The target is a DUF1795 domain-containing protein from Polaromonas sp. A23.

Target sequence: MYKNTVFLKPAGWHELEGKAAANAFPMGTYATSPEPFSENKQFEMGITVQIFSGTQRLRGLEAKKAAVMFVKLALDKHKKEEVLMLSQMPSGDFERTVFRFRDAPPGLKPVIIHQFILANNVTDSMHVFTFESPEDTWAENWAKYGAPVISRLQVVPQLPIN

Starting nanobody, numbered sequentially rather than by an antibody scheme: QVQLQESGGGLVQAGGSLRLSCAGSGRSLSGYPVAWFRQAPGKEREFVSSIQGFFGETVYRDSVKGRFTIARDNAANAVYLQMNSLKPEDTAVYYCAARSSLPRYAYWGQGTQVTVSS

Here is the predicted structure of the unmutated complex.
């Protein structure tokens, strides 16, 4: 199975991956932010990436269906008015999903979370890219970091590991 | 919106077993990543184990791998930590926590004491 390169870290950003990322971000296998952060110190703005490989082979669930289920589980956590954007664009063996929502647990600063989910039945994989930022600085951070990073995302199906 | 309640702690001899329970109320724990943390007196809180909400993937701290098992029971709206082969260094207050969509665990239980005597 080829190892896909799924993310270009912005220059100068800090990162966590592997065990430390799993402890800090149980859903993500990679996290990066312009702020220093660790498993014990959270960032306010940053990107997490979670890769689900072998969705059909290991779990009996094709990648496109896994993406639908992922969104459904997230929707079950949120009120309708917290969902700011949901767009699912299937195309053959692929599906691109944009899911943006507001999260404001009691006593915590509100955030906007933008997820770009790329499901690929050919590579049997689902990639979940999450950009999150405080609501009060969302427009600036999205324009400067979120949108540019998302537009440059590439998953290279069939890229050989050489 | 979800409230967490731990139970099952207590005093146990080294080599013994305990099963901790994290019961959810108010909302289903289904779909929430849930983790166990522990804190011994005078030490920083440390990660013990987690179970992901999507595929149920599990992660364990190295020092408990092979001895502790985390599991989710959606029918009971609970997450369990089965702790076997307990050691005195496992003595701590154990907390369950659920992650919202934020990069942090937003919902915490009150903790349950585990004491392992030699």
């Amino acid at each position: 199975m080829y190892k896909n390169t799924v993310f270009l870290k912005p220059a100068g950003w800090h990162e966590l991956e592997g065990k430390a990322a799993a402890n800090a971000f149980p859903m993500g296998t990679y996290a990066t932010s312009p702020e220093p952060f660790s498993e014990n110190k959270q960032f306010e703005m940053g990107i997490t990436v979670q890769i689900f490989s072998g969705t059909q082979r290991l779990r009996g669930l094709e990648a496109k269906k896994a993406a639908v289920m992922f969104v459904k589980l997230a929707l079950d956590k949120h009120k309708k008015e917290e969902v700011l954007m949901l767009s699912q664009m299937p195309s053959g063996d692929f599906e691109r999903t944009v899911f943006r929502f507001r999260d404001a647990p009691p006593g915590l600063k509100p955030v906007i979370i933008h997820q770009f989910i790329l499901a690929n039945n050919v590579t049997d994989s689902m990639h979940v890219f999450t950009f999150e930022s405080p609501e009060d600085t969302w427009a600036e951070n999205w324009a400067k970091y979120g949108a540019p990073v998302i537009s440059r995302l590439q998953v290279v199906p069939q890229l050989p590991i050489n | 919106q979800v409230q967490l309640q731990e139970s099952g702690g207590g005093l146990v001899q080294a080599g013994g077993s305990l099963r901790l329970s994290c019961a959810g109320s108010g909302r289903s724990l289904s779909g929430y990543p849930v983790a166990w943390f522990r804190q011994a007196p005078g030490k920083e809180r440390e990660f013990v184990s987690s179970i992901q909400g999507f595929f149920g993937e599990t992660v364990y701290r190295d020092s408990v791998k092979g001895r502790f098992t985390i599991a989710r029971d959606n029918a009971a709206n609970a997450v369990y930590l089965q702790m076997n082969s307990l050691k005195p260094e496992d003595t701590a207050v154990y907390y369950c926590a659920a992650r919202s969509s934020l990069p942090r665990y937003a919902y915490w239980g009150q903790g349950t004491q585990v004491t392992v005597s030699s």

Every structure here is a computed model, and every verdict on binding is a prediction drawn from it, not a measurement.

## Variant 1

Problem: Would S50→T in CDR2 and S100→A in CDR3 make the nanobody bind more weakly or more strongly than its parent, the starting design?

Solution: Probably neither; the predictions are roughly equal. T50 loses serine's contact with target P26, and A100 lacks the hydroxyl to hydrogen-bond with target D103. A new bond from binder S101 to target E132 may compensate. The parent stays.

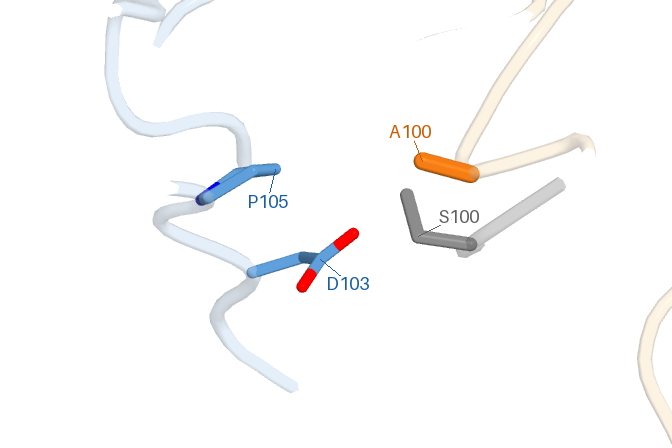
S100→A near target D103 and P105, with the old side chain gray, the new one orange and target residues blue. Throughout, dashed lines are the polar contacts of just the one model drawn; the text goes by what most predictions agree on, which may be fewer bonds.

## Variant 2

Problem: Is a variant with R27→V in CDR1 and S101→Q and Y105→F in CDR3 better, worse or the same?

Solution: The same, by prediction. V27 loses hold of target K77, while the longer Q101 trades contact with target F101 for packing and a hydrogen bond at target F70. F105 keeps tyrosine's contact with target P26. Gains and losses may cancel, and the parent stays.

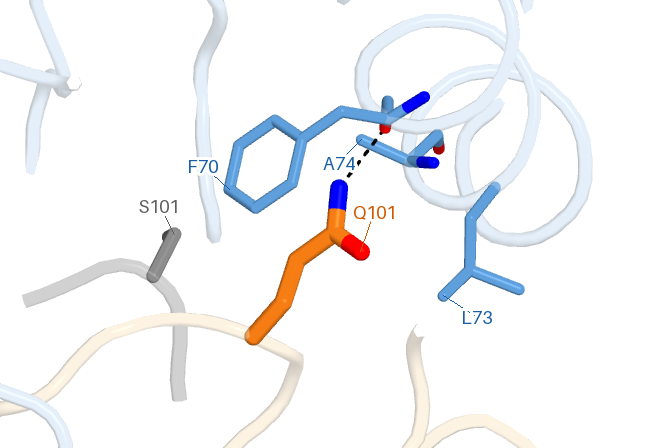
S101→Q near target F70, L73 and A74, with the old binder laid onto the new pose.

## Variant 3

Problem: Would G31→N in CDR1 and P103→Q in CDR3 help or hurt the interaction?

Solution: Help, the model suggests. Where glycine only grazed target K77, N31 rests against both it and L73. Q103 keeps proline's contacts with target F25 and F43, gives up E132, and hydrogen-bonds to Q42 and F43. Unlike proline, glutamine can donate hydrogen bonds, which may suit this target loop. Either substitution could be responsible, and both enter the new parent.

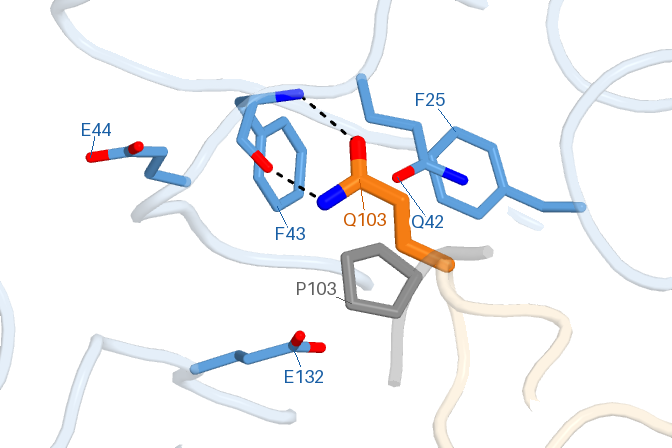
P103→Q among target F25, Q42, F43 and E132.

## Variant 4

Problem: With F55→M in CDR2 and S100→I in CDR3, would binding be weaker or stronger?

Solution: Weaker, most likely. The binder's F55 ring lay against target F52, T55, R59 and L61, whereas flexible methionine holds only R59. I100 touches target D103 but cannot make serine's hydrogen bond. Either loss could matter, so neither substitution is kept.

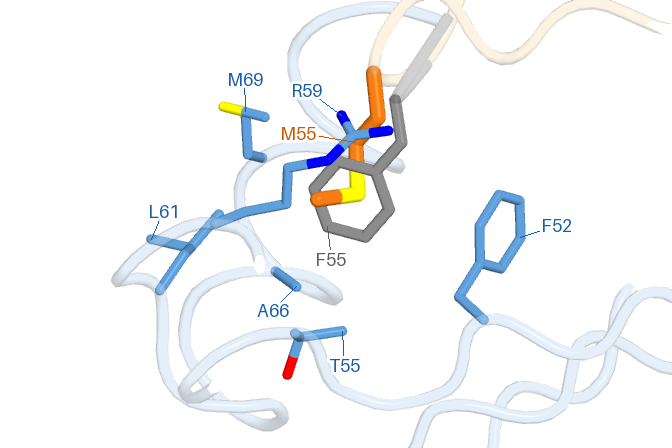
F55→M beside target F52, T55, R59 and L61.

## Variant 5

Problem: Is the variant with N31→E in CDR1 and S101→K in CDR3 better, worse or the same?

Solution: Far worse, as modelled. Opposite charges look promising, but neither new residue forms a salt bridge. E31 trades packing on target L73 and K77 for a backbone hydrogen bond to K77. K101 loses serine's bond to target E132 and lies against hydrophobic I113, plausibly a poor place for a charge. The parent stays.

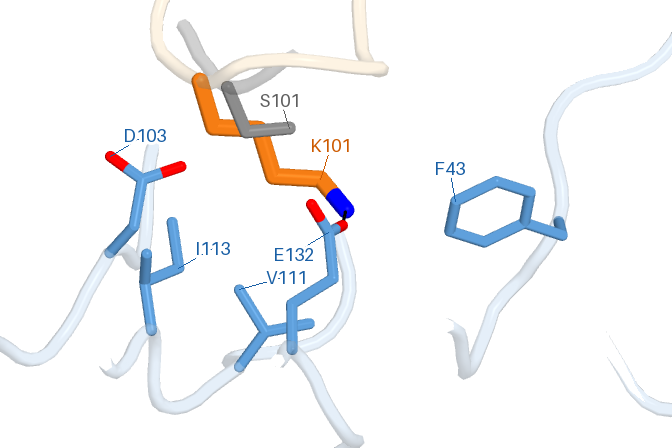
S101→K near target D103, I113 and E132.

## Variant 6

Problem: Would R99→K, R104→K and Y107→F, all in CDR3, help or hurt?

Solution: They are predicted to hurt. Binder R104 formed a salt bridge with target D103, bonded to the backbones of D103 and K109, and lay against L108 and V111. Lysine makes just a backbone bond to target Q42, suggesting that charge alone cannot replace arginine's branched, hydrogen-bonding tip. K99 also trades a bond to target A24 for contact with M27, and F107 loosens from target P105. None is kept.

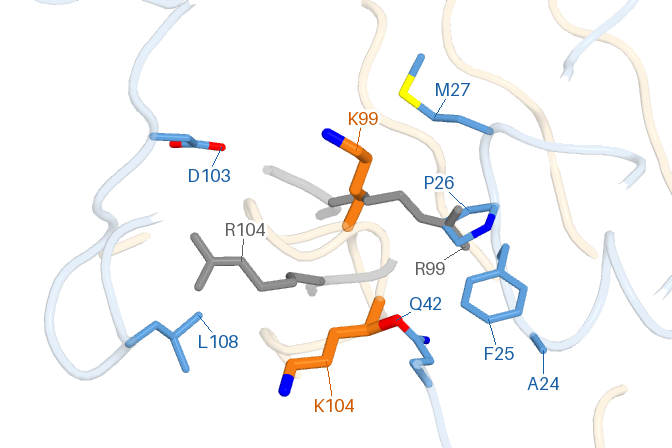
R104→K and R99→K near target A24, M27, Q42, D103 and L108.

## Variant 7

Problem: Would F55→M and E57→F in CDR2, with R104→V in CDR3, weaken or strengthen binding?

Solution: Weaken it greatly, in all likelihood. M55 loses target F52 and T55. F57 reaches F52 but gives up glutamate's salt bridge to target R59. Short, uncharged V104 touches only target Q42, abandoning arginine's network around D103. The pose shifts, perhaps because both loops lose anchors at once. The parent stays.

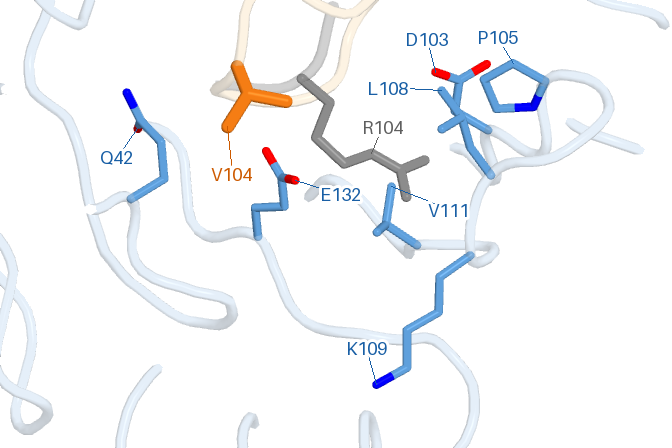
R104→V near target Q42, D103, L108, K109 and V111.

## Variant 8

Problem: Is the variant with F54→L in CDR2 and Q103→L in CDR3 better, worse or the same?

Solution: Better, by prediction. L103 gives up target Q42 but keeps F25 and F43, adds M45, G46 and E132, and pairs its backbone with that of F43. Leucine seems to suit this largely nonpolar pocket. L54 loses target A66 and M126 yet retains the hydrophobic patch of F52, M69, F70 and L73. The substitutions are not tested apart, and both enter the new parent.

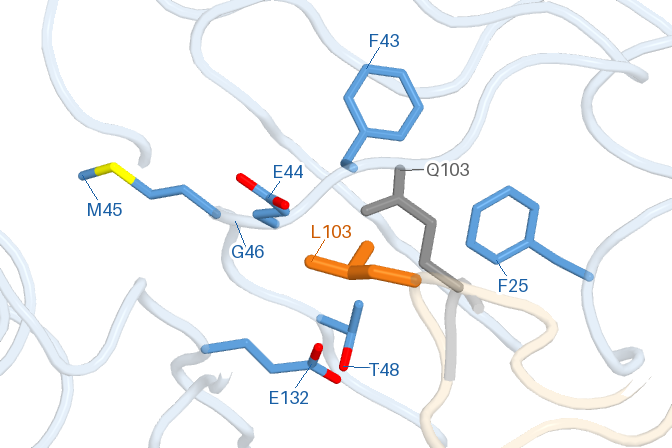
Q103→L among target F25, F43, M45, G46 and E132.

## Variant 9

Problem: Would R27→M and P33→K in CDR1, with F55→I in CDR2, help or hurt?

Solution: Hurt badly, the model suggests. M27 loses arginine's contacts with target D76 and K77. K33 merely grazes target A24 to P26, as proline grazed K77. I55 keeps target F52 and R59 but misses T55 and L61. An earlier variant tolerates losing R27, so suspicion falls more on the missing ring or proline. The parent stays.

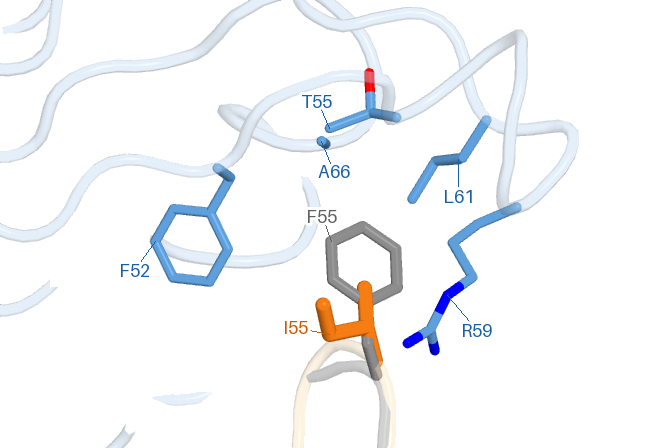
F55→I beside target F52, T55, R59 and L61.

## Variant 10

Problem: With Y32→F in CDR1 and L103→E in CDR3, would binding be weaker or stronger?

Solution: Much weaker, most likely. F32 rests on target K77 just as tyrosine did. E103 still touches target F25 and F43 but loses M45, G46, E132 and the backbone pairing. A negative charge among aromatic rings and near target E132 is the likelier culprit. The parent stays.

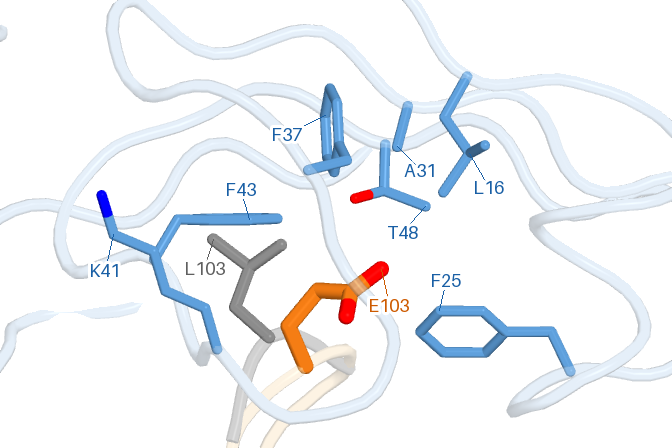
L103→E near target F25, F37, F43 and T48.

## Variant 11

Problem: Is the variant with R99→G and L102→P, both in CDR3, better, worse or the same?

Solution: About the same in the model. G99 forfeits arginine's hydrogen bond to target A24. P102 keeps target T48, loses P26 and a backbone bond to E132, and gains T130 and a backbone bond with M27. The loop appears to swap one set of contacts for a comparable one. The parent stays.

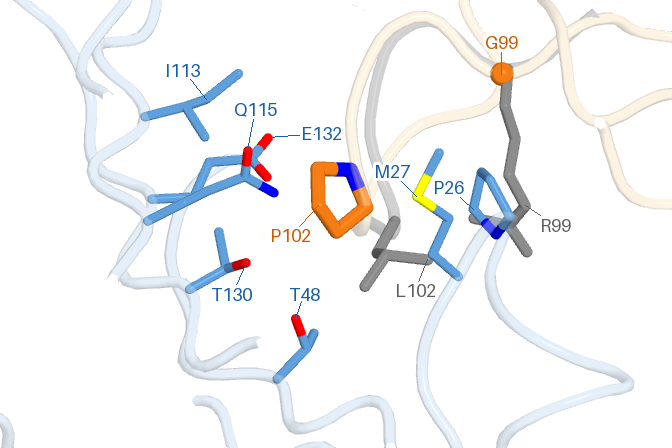
L102→P and R99→G near target P26, M27, T48, T130 and E132.

## Variant 12

Problem: Would R27→Y and Y32→V in CDR1, with F55→L in CDR2, help or hurt?

Solution: They are expected to hurt. Y27 and V32 both still touch target K77, but arginine's bond to the target D76 backbone goes. L55 covers much of the ring's site while missing target L61, and neighbouring binder L54 slips off target L73. Small losses may add up, and the parent stays.

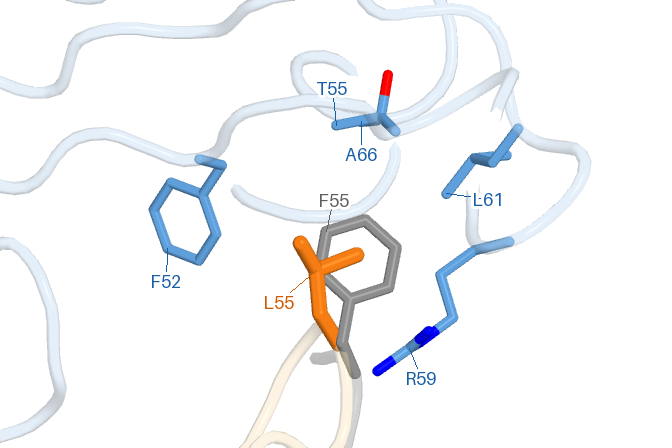
F55→L beside target F52, T55, R59 and L61.

## Variant 13

Problem: Would F55→G in CDR2 and A106→G in CDR3 weaken or strengthen binding?

Solution: Weaken it, most likely. G55 makes no lasting contact where the ring lay across target F52, T55, R59 and L61, and G106 only brushes target P105, on which alanine rested. Glycine removes packing surface and loosens loops, either of which could explain the drop. The parent stays.

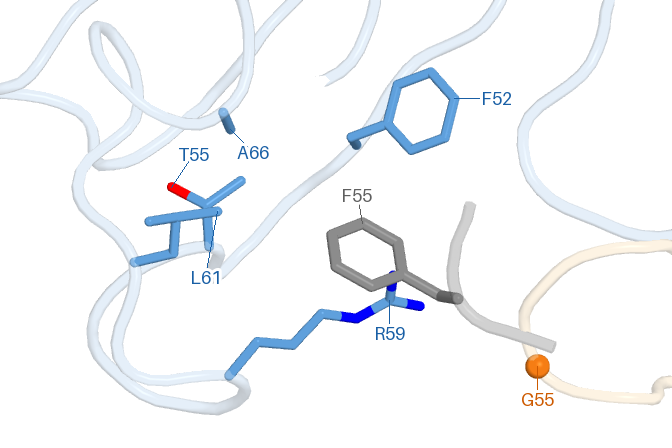
F55→G beside target F52, T55, R59 and L61.

## Variant 14

Problem: Is the variant with N31→L in CDR1 and Y105→H in CDR3 better, worse or the same?

Solution: The same, as predicted. L31 stays on target K77, though without asparagine's backbone bond, and trades L73 for D76. H105 keeps the bond to target Q42, which comes from the binder's backbone and so need not depend on tyrosine. The parent stays.

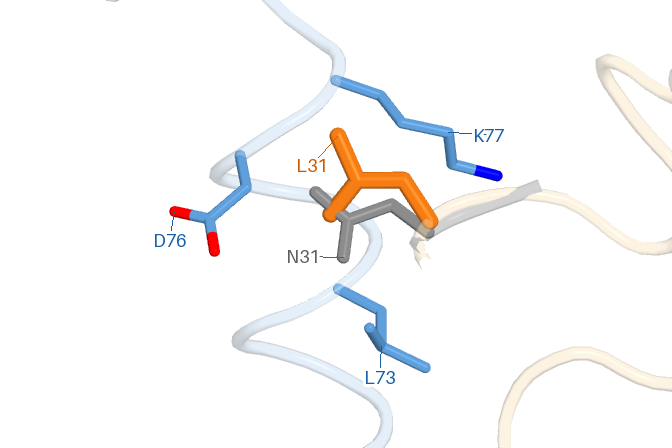
N31→L beside target L73, D76 and K77.

## Variant 15

Problem: Would G53→D in CDR2, with S101→T and L102→M in CDR3, help or hurt?

Solution: Help, by prediction. D53 rests on target L73, which glycine hardly reached. T101 preserves serine's hydrogen bond to target E132 and, with an extra methyl group, also packs against D103, I113 and E132. M102 loses a backbone bond to E132 but keeps target P26 and T48 and extends to Q50. Slightly larger side chains seem to fill spare room, though none can be credited alone. All enter the new parent.

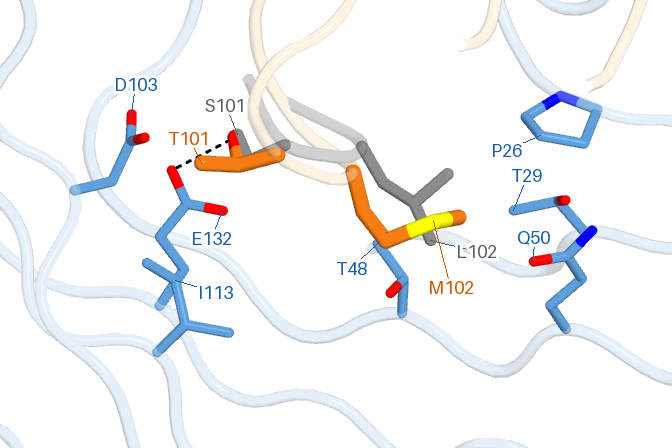
L102→M and S101→T near target P26, T48, Q50, D103, I113 and E132.

## Variant 16

Problem: With N31→G in CDR1 and L103→F in CDR3, would binding be weaker or stronger?

Solution: Probably neither. G31 loses packing on target K77 but retains the backbone bond. F103 keeps most of leucine's contacts, including the pairing with target F43, and exchanges M45 for F37 and I47. The pocket apparently accepts a larger hydrophobic group. The parent stays.

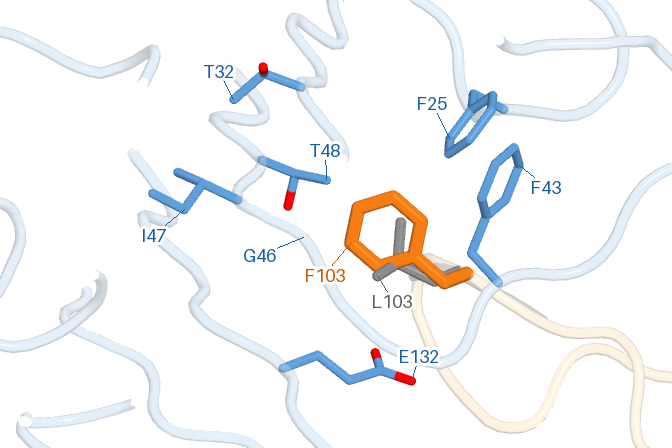
L103→F among target F25, F43, G46, I47, T48 and E132.

## Variant 17

Problem: Is the variant with Y32→K in CDR1 and L103→T in CDR3 better, worse or the same?

Solution: Far worse in the model. K32 still touches target K77 but brings like charges together, and binder R27 loses its hold there. T103 hydrogen-bonds to target Q42 and E132 yet loses M45, G46, T48 and the pairing with F43. Repulsion, an underfilled pocket or both may be responsible. The parent stays.

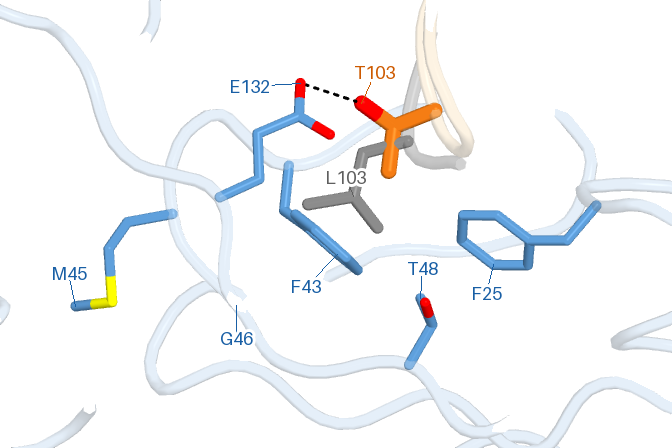
L103→T near target F25, F43, M45, G46, T48 and E132.

## Variant 18

Problem: Would D53→K and F55→Q in CDR2, with R104→Q in CDR3, help or hurt?

Solution: Hurt severely, the prediction says. The model cannot place this variant reliably, so there are no new contacts to interpret. The substitutions reverse a charge beside target L73, remove the ring on target F52 and L61, and eliminate the charge that paired with target D103. Losing both anchors is a plausible cause. The parent stays.

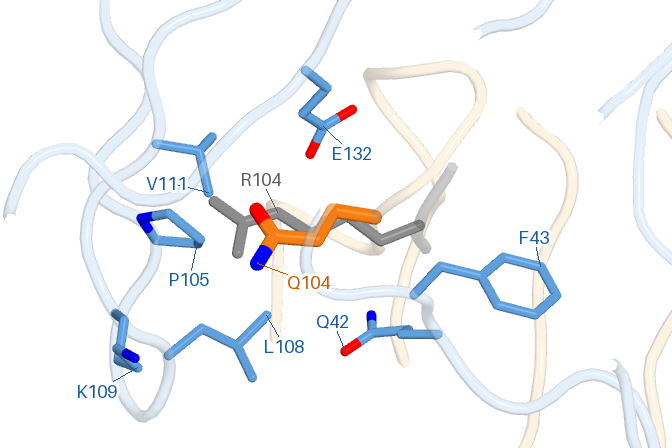
R104→Q near target Q42, L108, K109 and V111.

## What the target favors

The best design overall is variant 15: QVQLQESGGGLVQAGGSLRLSCAGSGRSLSNYPVAWFRQAPGKEREFVSSIQDLFGETVYRDSVKGRFTIARDNAANAVYLQMNSLKPEDTAVYYCAARSTMLRYAYWGQGTQVTVSS

Relative to the start it carries G31→N, G53→D, F54→L, S101→T, L102→M and P103→L, the last by way of glutamine. Its predicted binding is far better, and its interface is modelled with confidence.

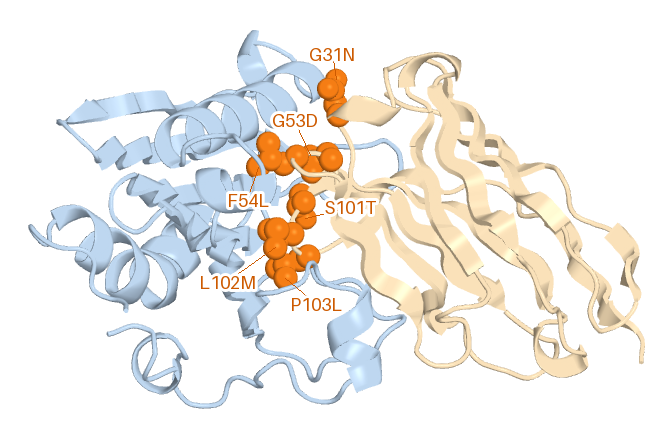
The whole final complex, with the target pale blue, the binder pale orange and side chains that differ from the start as orange spheres.

Substitutions always come in groups here, so preferences at single positions are inferences. In CDR3, the predictions favor leucine or phenylalanine at binder position 103, filling the pocket by target F25 and F43, and arginine at 104, pairing with target D103 and the nearby backbone. They also favor a small hydroxyl-bearing residue at 101 for target E132, and a nonpolar one such as methionine at 102, over target T48.

In CDR2, they favor leucine at 54 against target F52, M69, F70 and L73, and phenylalanine at 55 across target F52, T55, R59 and L61. Binder E57 supplies a salt bridge to target R59. Binder positions 27, 31, 99 and 105 appear more forgiving.

The predictions argue against replacing binder F55 or R104, since every variant that does so falls behind. The same holds for Y32, though its contact with target K77 survives and does not explain why. They also disfavor lysine at 101 and glutamate or threonine at 103, where a charge or extra hydrogen bonds seem unable to make up for a poorer fit.